# Strand pairing and side-chain packing on a Bacillota dioxygenase

A phenylalanine on a hydrophobic strand marked this site on the target, a dioxygenase from Bacillota. The starting 65-residue minibinder paired its own strands with that strand and gathered side chains around the ring.

Target sequence: MDHGTWTVLVHMCPKADIPVVQLSVNRRLTEEEGYNLGKELAPLREKGYLIFASGNVVHNLRAVEFDNPIGTPAADAFDEFIKEAVLARNDEAVIHYDTHKDADYAVPTKDHFRPLLYALGASEGETPMVYNNIRNLGSMSMTGYIFGMDE

Starting binder: RLSVLFLPLPPRDDDDDEMEVRLRYDDRELTIVYRRKGGGQVLLIALPDAEPGTRVRVESYRFLR

Predicted complex (target, then binder):
């Protein structure tokens, strides 16, 4: 858990109590270790748990262009690289994202990227639907992935 | 088995940013609102009465404020 306070409200209609467990994303874990933890979470999907990861594949606050409604070339290239890897279930390419030439630009710190590794580990073998494939503010990816919605 | 979601956070420059995700499973609707970000996070959300094989559908995703 970082220093920020997270507020999460979950409501169901019809109304019901909804337990939520927040996992600390350990700053010291490698990308591979995060992926492996995701694999360990996968059985919870059989036991009624929705695994909800949040993050941004490209997140560079220093390079934000507030008037820019799209991505820079580097942001587009890196987001596309990750998207192609995710869709192909090339999990190794995502674990080793830092071999891409735009990785330092796209992922200056890992805290917004790492939740994707948990999601990939928890969804091994499943090809996701791509959600909202866009960049914004030059250096922010708003792309998401939804696993378990095939057919 | 239930879905796994990876959904974006709003830009980090605004402490009042909230995100609302509306999900559906079976005849139920689930609304998740979260705000005050740091880095990303992973949540385990226990869905009541979810059967094995239940699929969760994203109905909408939007930023609030």
């Amino acid at each position: 858990m970082d220093h920020g306070t997270w507020t999460v409200l979950v409501h169901m209609c019809p109304k019901a109590d909804i337990p939520v467990v927040q996992l600390s994303v350990n700053r010291r874990l490698t990308e591979e270790e995060g992926y492996n933890l995701g694999k360990e979470l996968a059985p919870l999907r059989e036991k009624g748990y929705l695994i909800f990861a949040s993050g941004n594949v490209v997140h560079n606050l220093r390079a934000v262009e507030f008037d820019n409604p799209i991505g820079t070339p580097a942001a587009d290239a890196f987001d596309e690289f990750i998207k192609e890897a995710v869709l192909a279930r090339n999990d190794e390419a995502v674990i080793h994202y830092d071999t891409h030439k735009d990785a330092d630009y796209a992922v200056p710190t890992k805290d917004h990227f790492r939740p994707l590794l948990y999601a990939l580990g928890a969804s091994e073998g499943e090809t996701p639907m791509v959600y909202n494939n866009i960049r914004n503010l030059g250096s922010m990816s708003m792309t998401g992935y939804i696993f378990g919605m095939d057919e | 088995r239930l879905s796994v979601l990876f959904l974006p956070l709003p830009p980090r420059d605004d402490d009042d940013d909230e995100m609302e995700v509306r999900l559906r499973y079976d005849d139920r609707e689930l609304t998740i609102v979260y705000r005050r970000k740091g880095g990303g996070q992973v949540l385990l959300i226990a869905l009541p009465d979810a059967e094995p094989g239940t699929r969760v559908r994203v109905e909408s995703y939007r930023f609030l404020r």

All structures, and the direction of every shift in binding, were computed rather than measured. Each step made several changes to the reference, the best design up to that point, so explanations involving a single change are inferences. Residues belong to the binder unless marked as the target's.

## The first strand and its flanking loops

Step 1 combined L2->Q, P8->Y, Q41->L and R55->W, and ranked far worse than the start. The variant could not be placed reliably on the target. Previously, Q41 had hydrogen-bonded to target Q22 and R55 had formed a salt bridge with target D150, interactions their hydrophobic replacements were ill suited to keep.

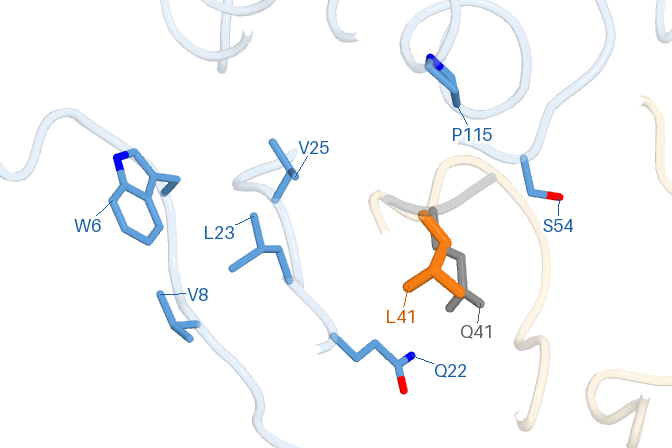
Q41->L near target W6, Q22 and S54, with the old side chain gray, the new one orange and target residues blue. The close-ups each come from a single predicted structure, whose polar contacts are dashed; the text goes by what most predictions agree on, which may be fewer bonds.

In step 2, L9->I, R35->I, V58->A and F63->L were predicted to diminish binding. Backbone bonds survived at positions 9 and 35, but I9 lost target W6, A58 only grazed target I146, and L63 let go of target M142. The smaller side chains on the fifth strand may have left that hydrophobic patch uncovered.

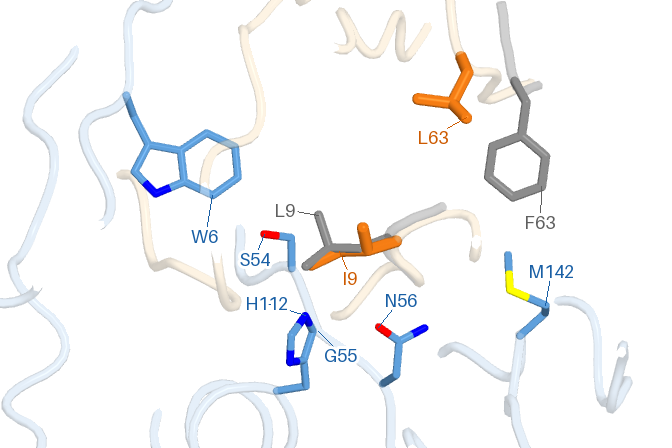
L9->I and F63->L with target W6, G55 and M142.

Step 3 introduced R1->D, L7->Y, P8->K and R28->I, with a strongly negative predicted effect. No dependable pose emerged. R1 had paired with target E126, which aspartate would probably repel, and the other changes disturbed residues resting on target F52, M142 and M12.

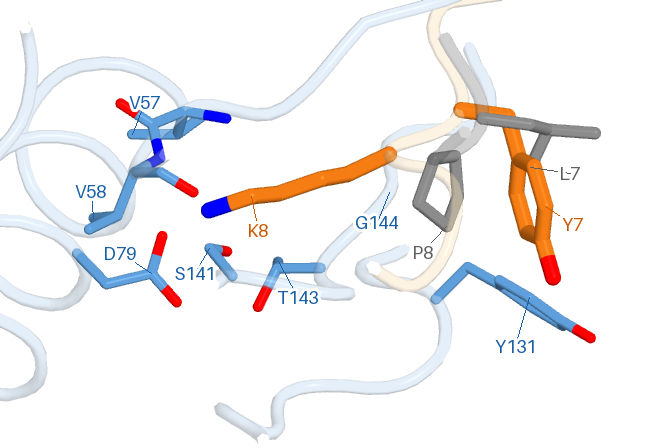
L7->Y and P8->K, laid onto the reference pose, near target V57, Y131 and T143.

## The fourth strand and the pockets along the first

With K37->E, L44->F, I45->V and A46->K, step 4 ranked better and became the reference. F44 took the leucine's place among target L23, L41, L44 and I51, while the longer K46 added target G48. V45 lost its side-chain packing, and position 37 stayed peripheral. These mixed contacts did not clearly explain the gain.

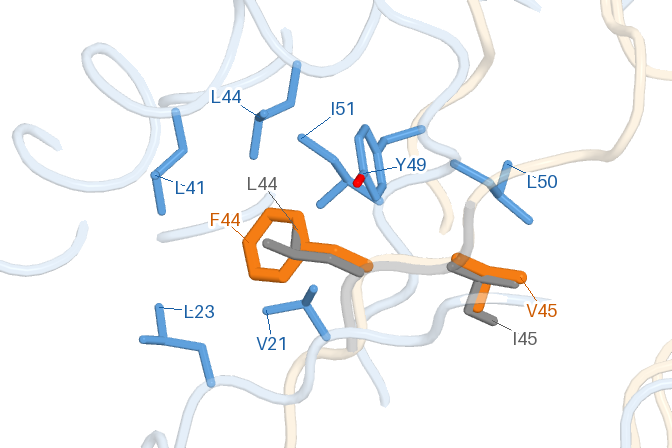
L44->F and I45->V beside target L23, L41, L50 and I51.

Step 5 tried L2->F, F6->L, L30->R and R35->H, and the modelled interface deteriorated sharply. On the first strand, F6 had filled a pocket beside target P115, L116 and Y145. Leucine kept those neighbours but fell short of target G55, N56 and V57. R30 brought a charge against hydrophobic target I18, another possible cost, while F2 preserved the old contacts.

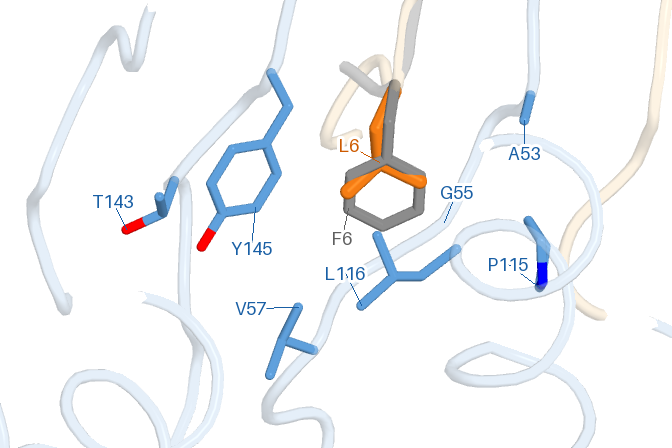
F6->L among target G55, V57, L116 and Y145.

After L2->Q, L5->F, D27->N and F44->L in step 6, predicted binding was weaker. Polar Q2 gave up target L50, and Y34 lost its packing against target F52 and S54. F5 and L44 retained the previous partners and N27 made no lasting contact, leaving the cause uncertain.

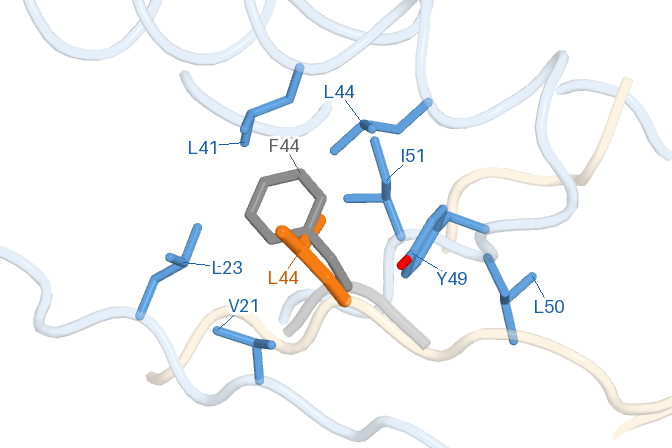
F44->L with target V21, L23, L41 and I51.

Step 7, comprising V4->Y, F6->R, V33->Y and R35->N, ranked far worse. Its placement was unresolved. V4 had sat against target I51, A119, A122 and F147, where tyrosine may have been too bulky, and R6 would have carried a charge into a largely nonpolar pocket.

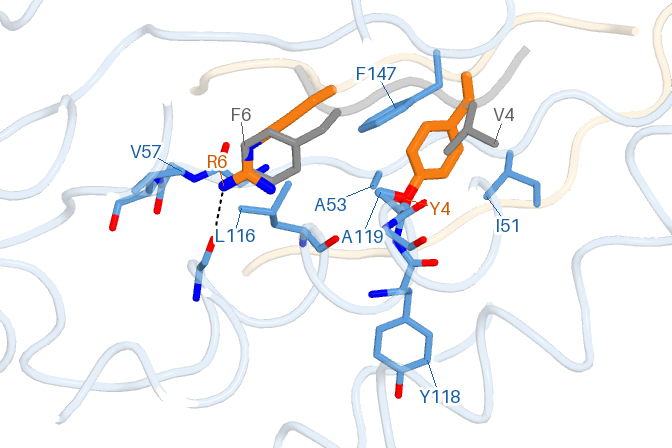
F6->R and V4->Y with target I51, L116, A119 and F147.

## The loops and the aromatic surface

L2->F, E18->T, G40->N and L47->E made up step 8, and predicted binding was much weaker. Both F2 and E47 lost target L50, a poor partner for glutamate. N40 gained packing on target H112 and P115, but L9 lost its backbone bond to target G55. Replacing the flexible glycine may have strained the loop.

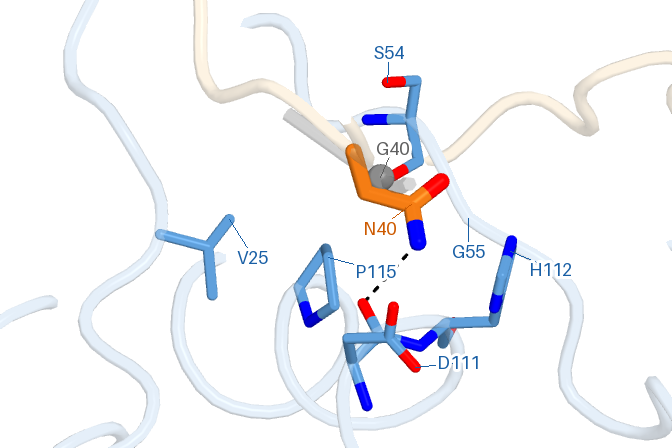
G40->N beside target D111, H112 and P115.

Step 9 brought L7->F, V45->I, R55->K and Y61->Q. The modelled interface improved, and all four entered the reference. F7 kept target F52 and Y131 and also reached target I146, while the restored I45 met target V10 and V20. K55 formed a salt bridge with target D150, and Q61 stayed against target Y131. Fuller packing and the charge pair plausibly both helped.

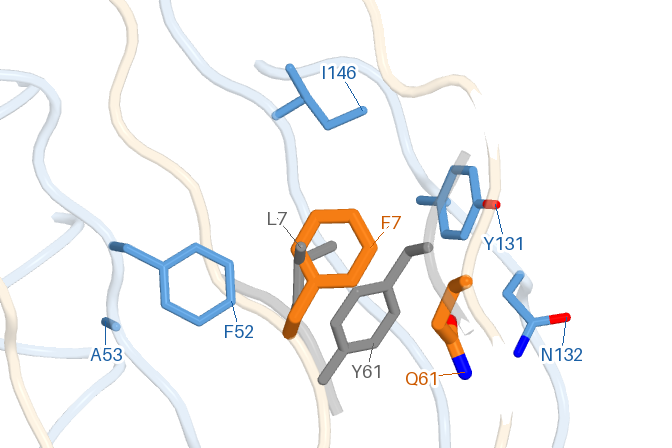
L7->F and Y61->Q with target F52, Y131 and I146.

In step 10, L5->A, L23->Y, Y34->H and L43->W were predicted to diminish binding greatly. A5 maintained strand pairing but lost all packing against target L50, F52 and I146. New contacts from Y23 to target L50, H34 to target S54 (a hydrogen bond) and W43 to target G4 apparently could not compensate.

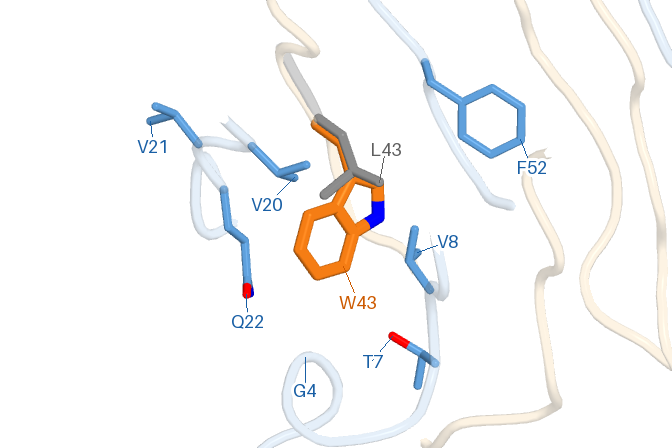
L43->W near target G4, V8, Q22 and F52.

For step 11's R1->Q, F6->L, E29->Q and I32->L, the predicted effect was strongly negative. L6 packed only against target L116, again suggesting an underfilled pocket. Q1 reduced the salt bridge with target E126 to a hydrogen bond, and Q29 lost backbone pairing with target C13. L32 kept the same partners.

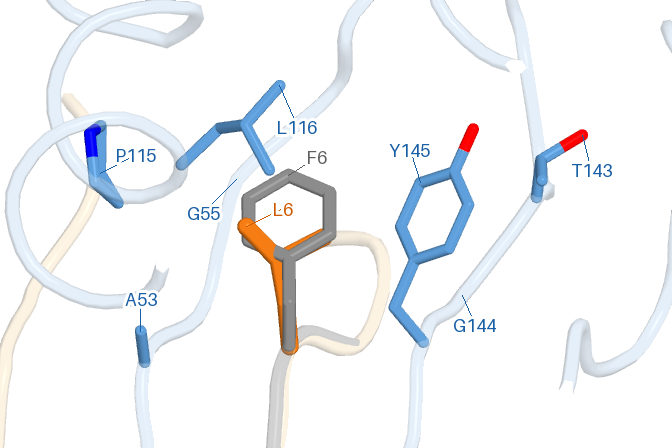
F6->L beside target A53, P115, L116 and Y145.

Step 12 applied L9->M, Y34->W, L43->F and K46->N, and ranked far worse. M9 lost target G55 and H112, W34 lost target S54, and N46 no longer paired with the backbone of target P19. W34 and F43 both met target V8 and F52, so enlarging them together may have crowded that surface.

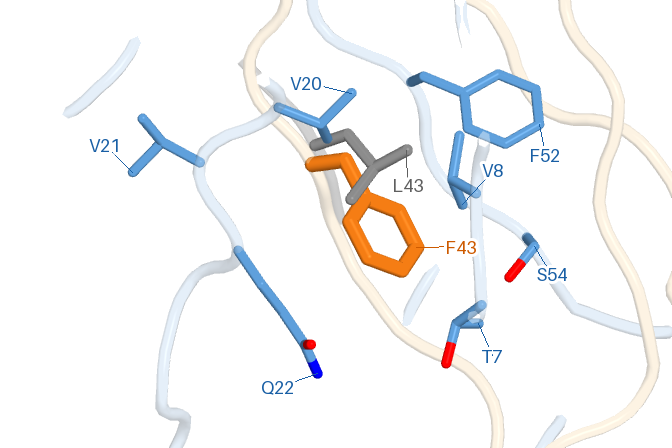
L43->F among target T7, V8, V20 and F52.

With L2->M, F6->Q, G40->L and I45->L, step 13 left predicted binding essentially unchanged, and the reference stood. Q6 packed less widely than phenylalanine but hydrogen-bonded to the backbone of target G55, which a leucine side chain cannot do. That bond, L40's pairing with target V25 and L45's added packing on target I18 and L50 may have offset the missing ring.

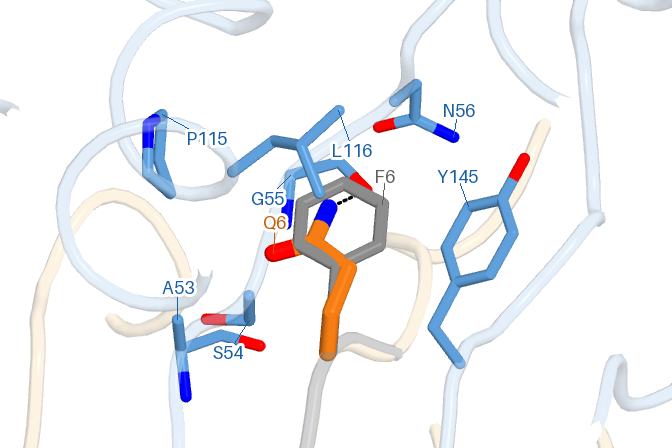
F6->Q with target G55, L116 and Y145.

## The third and fourth strands

Step 14 restored starting residues through F7->L, F44->L, K46->A and K55->R, and the modelled interface deteriorated markedly. L7 lost target I146, L44 lost target L41, and A46 lost target G48. R55, although still positive, made no salt bridge with target D150. Several modest losses probably added up.

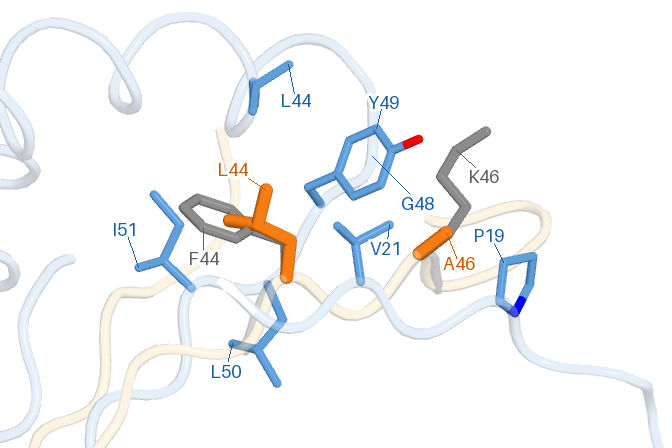
F44->L and K46->A near target P19, G48, Y49 and I51.

E29->D, L30->I, Y34->L and F44->Y gave much weaker predicted binding in step 15. The third strand loosened: D29 lost its backbone bond to target C13, I30 left target V10 and M12, and L34 kept only target F52. Y44 retained most of the old contacts but brought a hydroxyl into hydrophobic surroundings, possibly a further penalty.

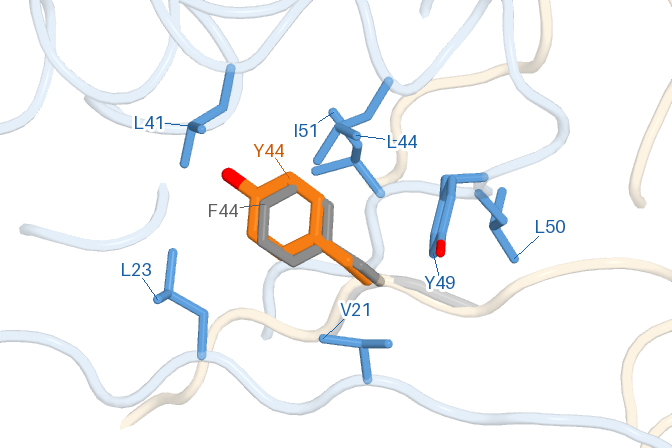
F44->Y among target L23, L41, L44 and I51.

## The binder's N-terminal end

Step 16's S3->N, D26->N, E37->R and F44->L were predicted to boost binding and were carried forward. N3 added a hydrogen bond to the backbone of target F147, and R37 added one to that of target G4, while N26 remained off the interface. L44 kept all the ring's partners and also packed on target V21. Since F44->L had accompanied losses too, the new hydrogen bonds were the likelier explanation.

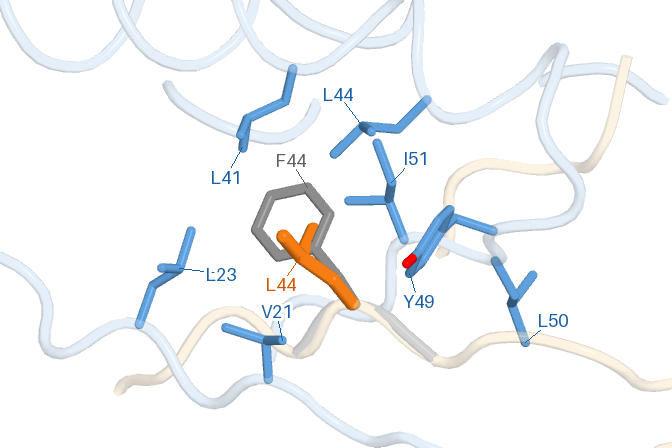
F44->L beside target V21, L41, Y49 and I51.

Step 17 combined R1->F, V4->E, F7->M and E29->N, and ranked worse. F1 forfeited salt bridges with target E124 and E126. E4 gained one with target R45 but lost target A122 and S123, perhaps a poor trade in that mostly nonpolar recess. M7 and N29 preserved the earlier contacts.

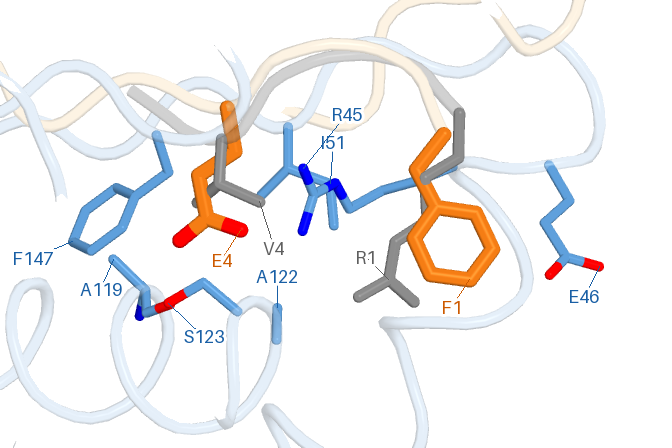
V4->E and R1->F with target R45, E46, A122 and F147.

## The interface as a whole

The best design came from step 16 and ranked far better than the start. It carried S3->N, L7->F, D26->N, K37->R, A46->K, R55->K and Y61->Q, with L44 and I45 back at their starting identities.

Final binder: RLNVLFFPLPPRDDDDDEMEVRLRYNDRELTIVYRRRGGGQVLLIKLPDAEPGTKVRVESQRFLR

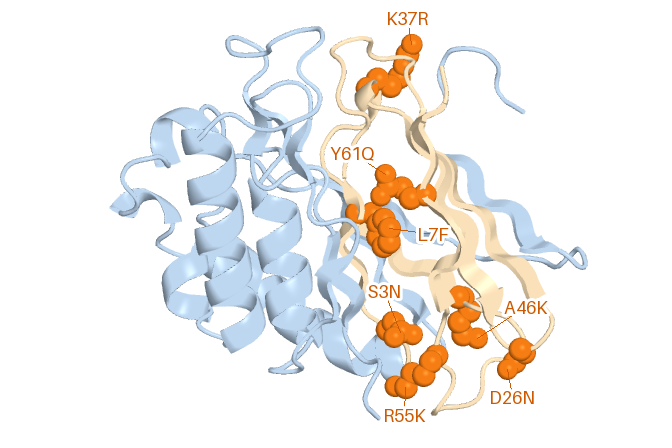
The final complex, with the target pale blue, the binder pale orange and side chains that differ from the start as orange spheres.

The predictions favored backbone pairing through the binder's first, third and fourth strands, supported by closely fitted hydrophobic side chains. That meant compact V4 near target A119, and L5, F7, I32, Y34 and L43 around target F52. Phenylalanine suited position 6, although glutamine was tolerated in one combination. Position 44 accepted leucine or phenylalanine, and position 45 took branched aliphatic residues.

At the edges, the models favored R1 near target E124 and E126, lysines at 46 and 55, and side chains at 3 and 37 able to hydrogen-bond to the target backbone. Although no change was tested alone, they argued against alanine at 5, leucine or arginine at 6, bulk or charge at 4, aromatic rings at 43, and replacing R1 or Y34.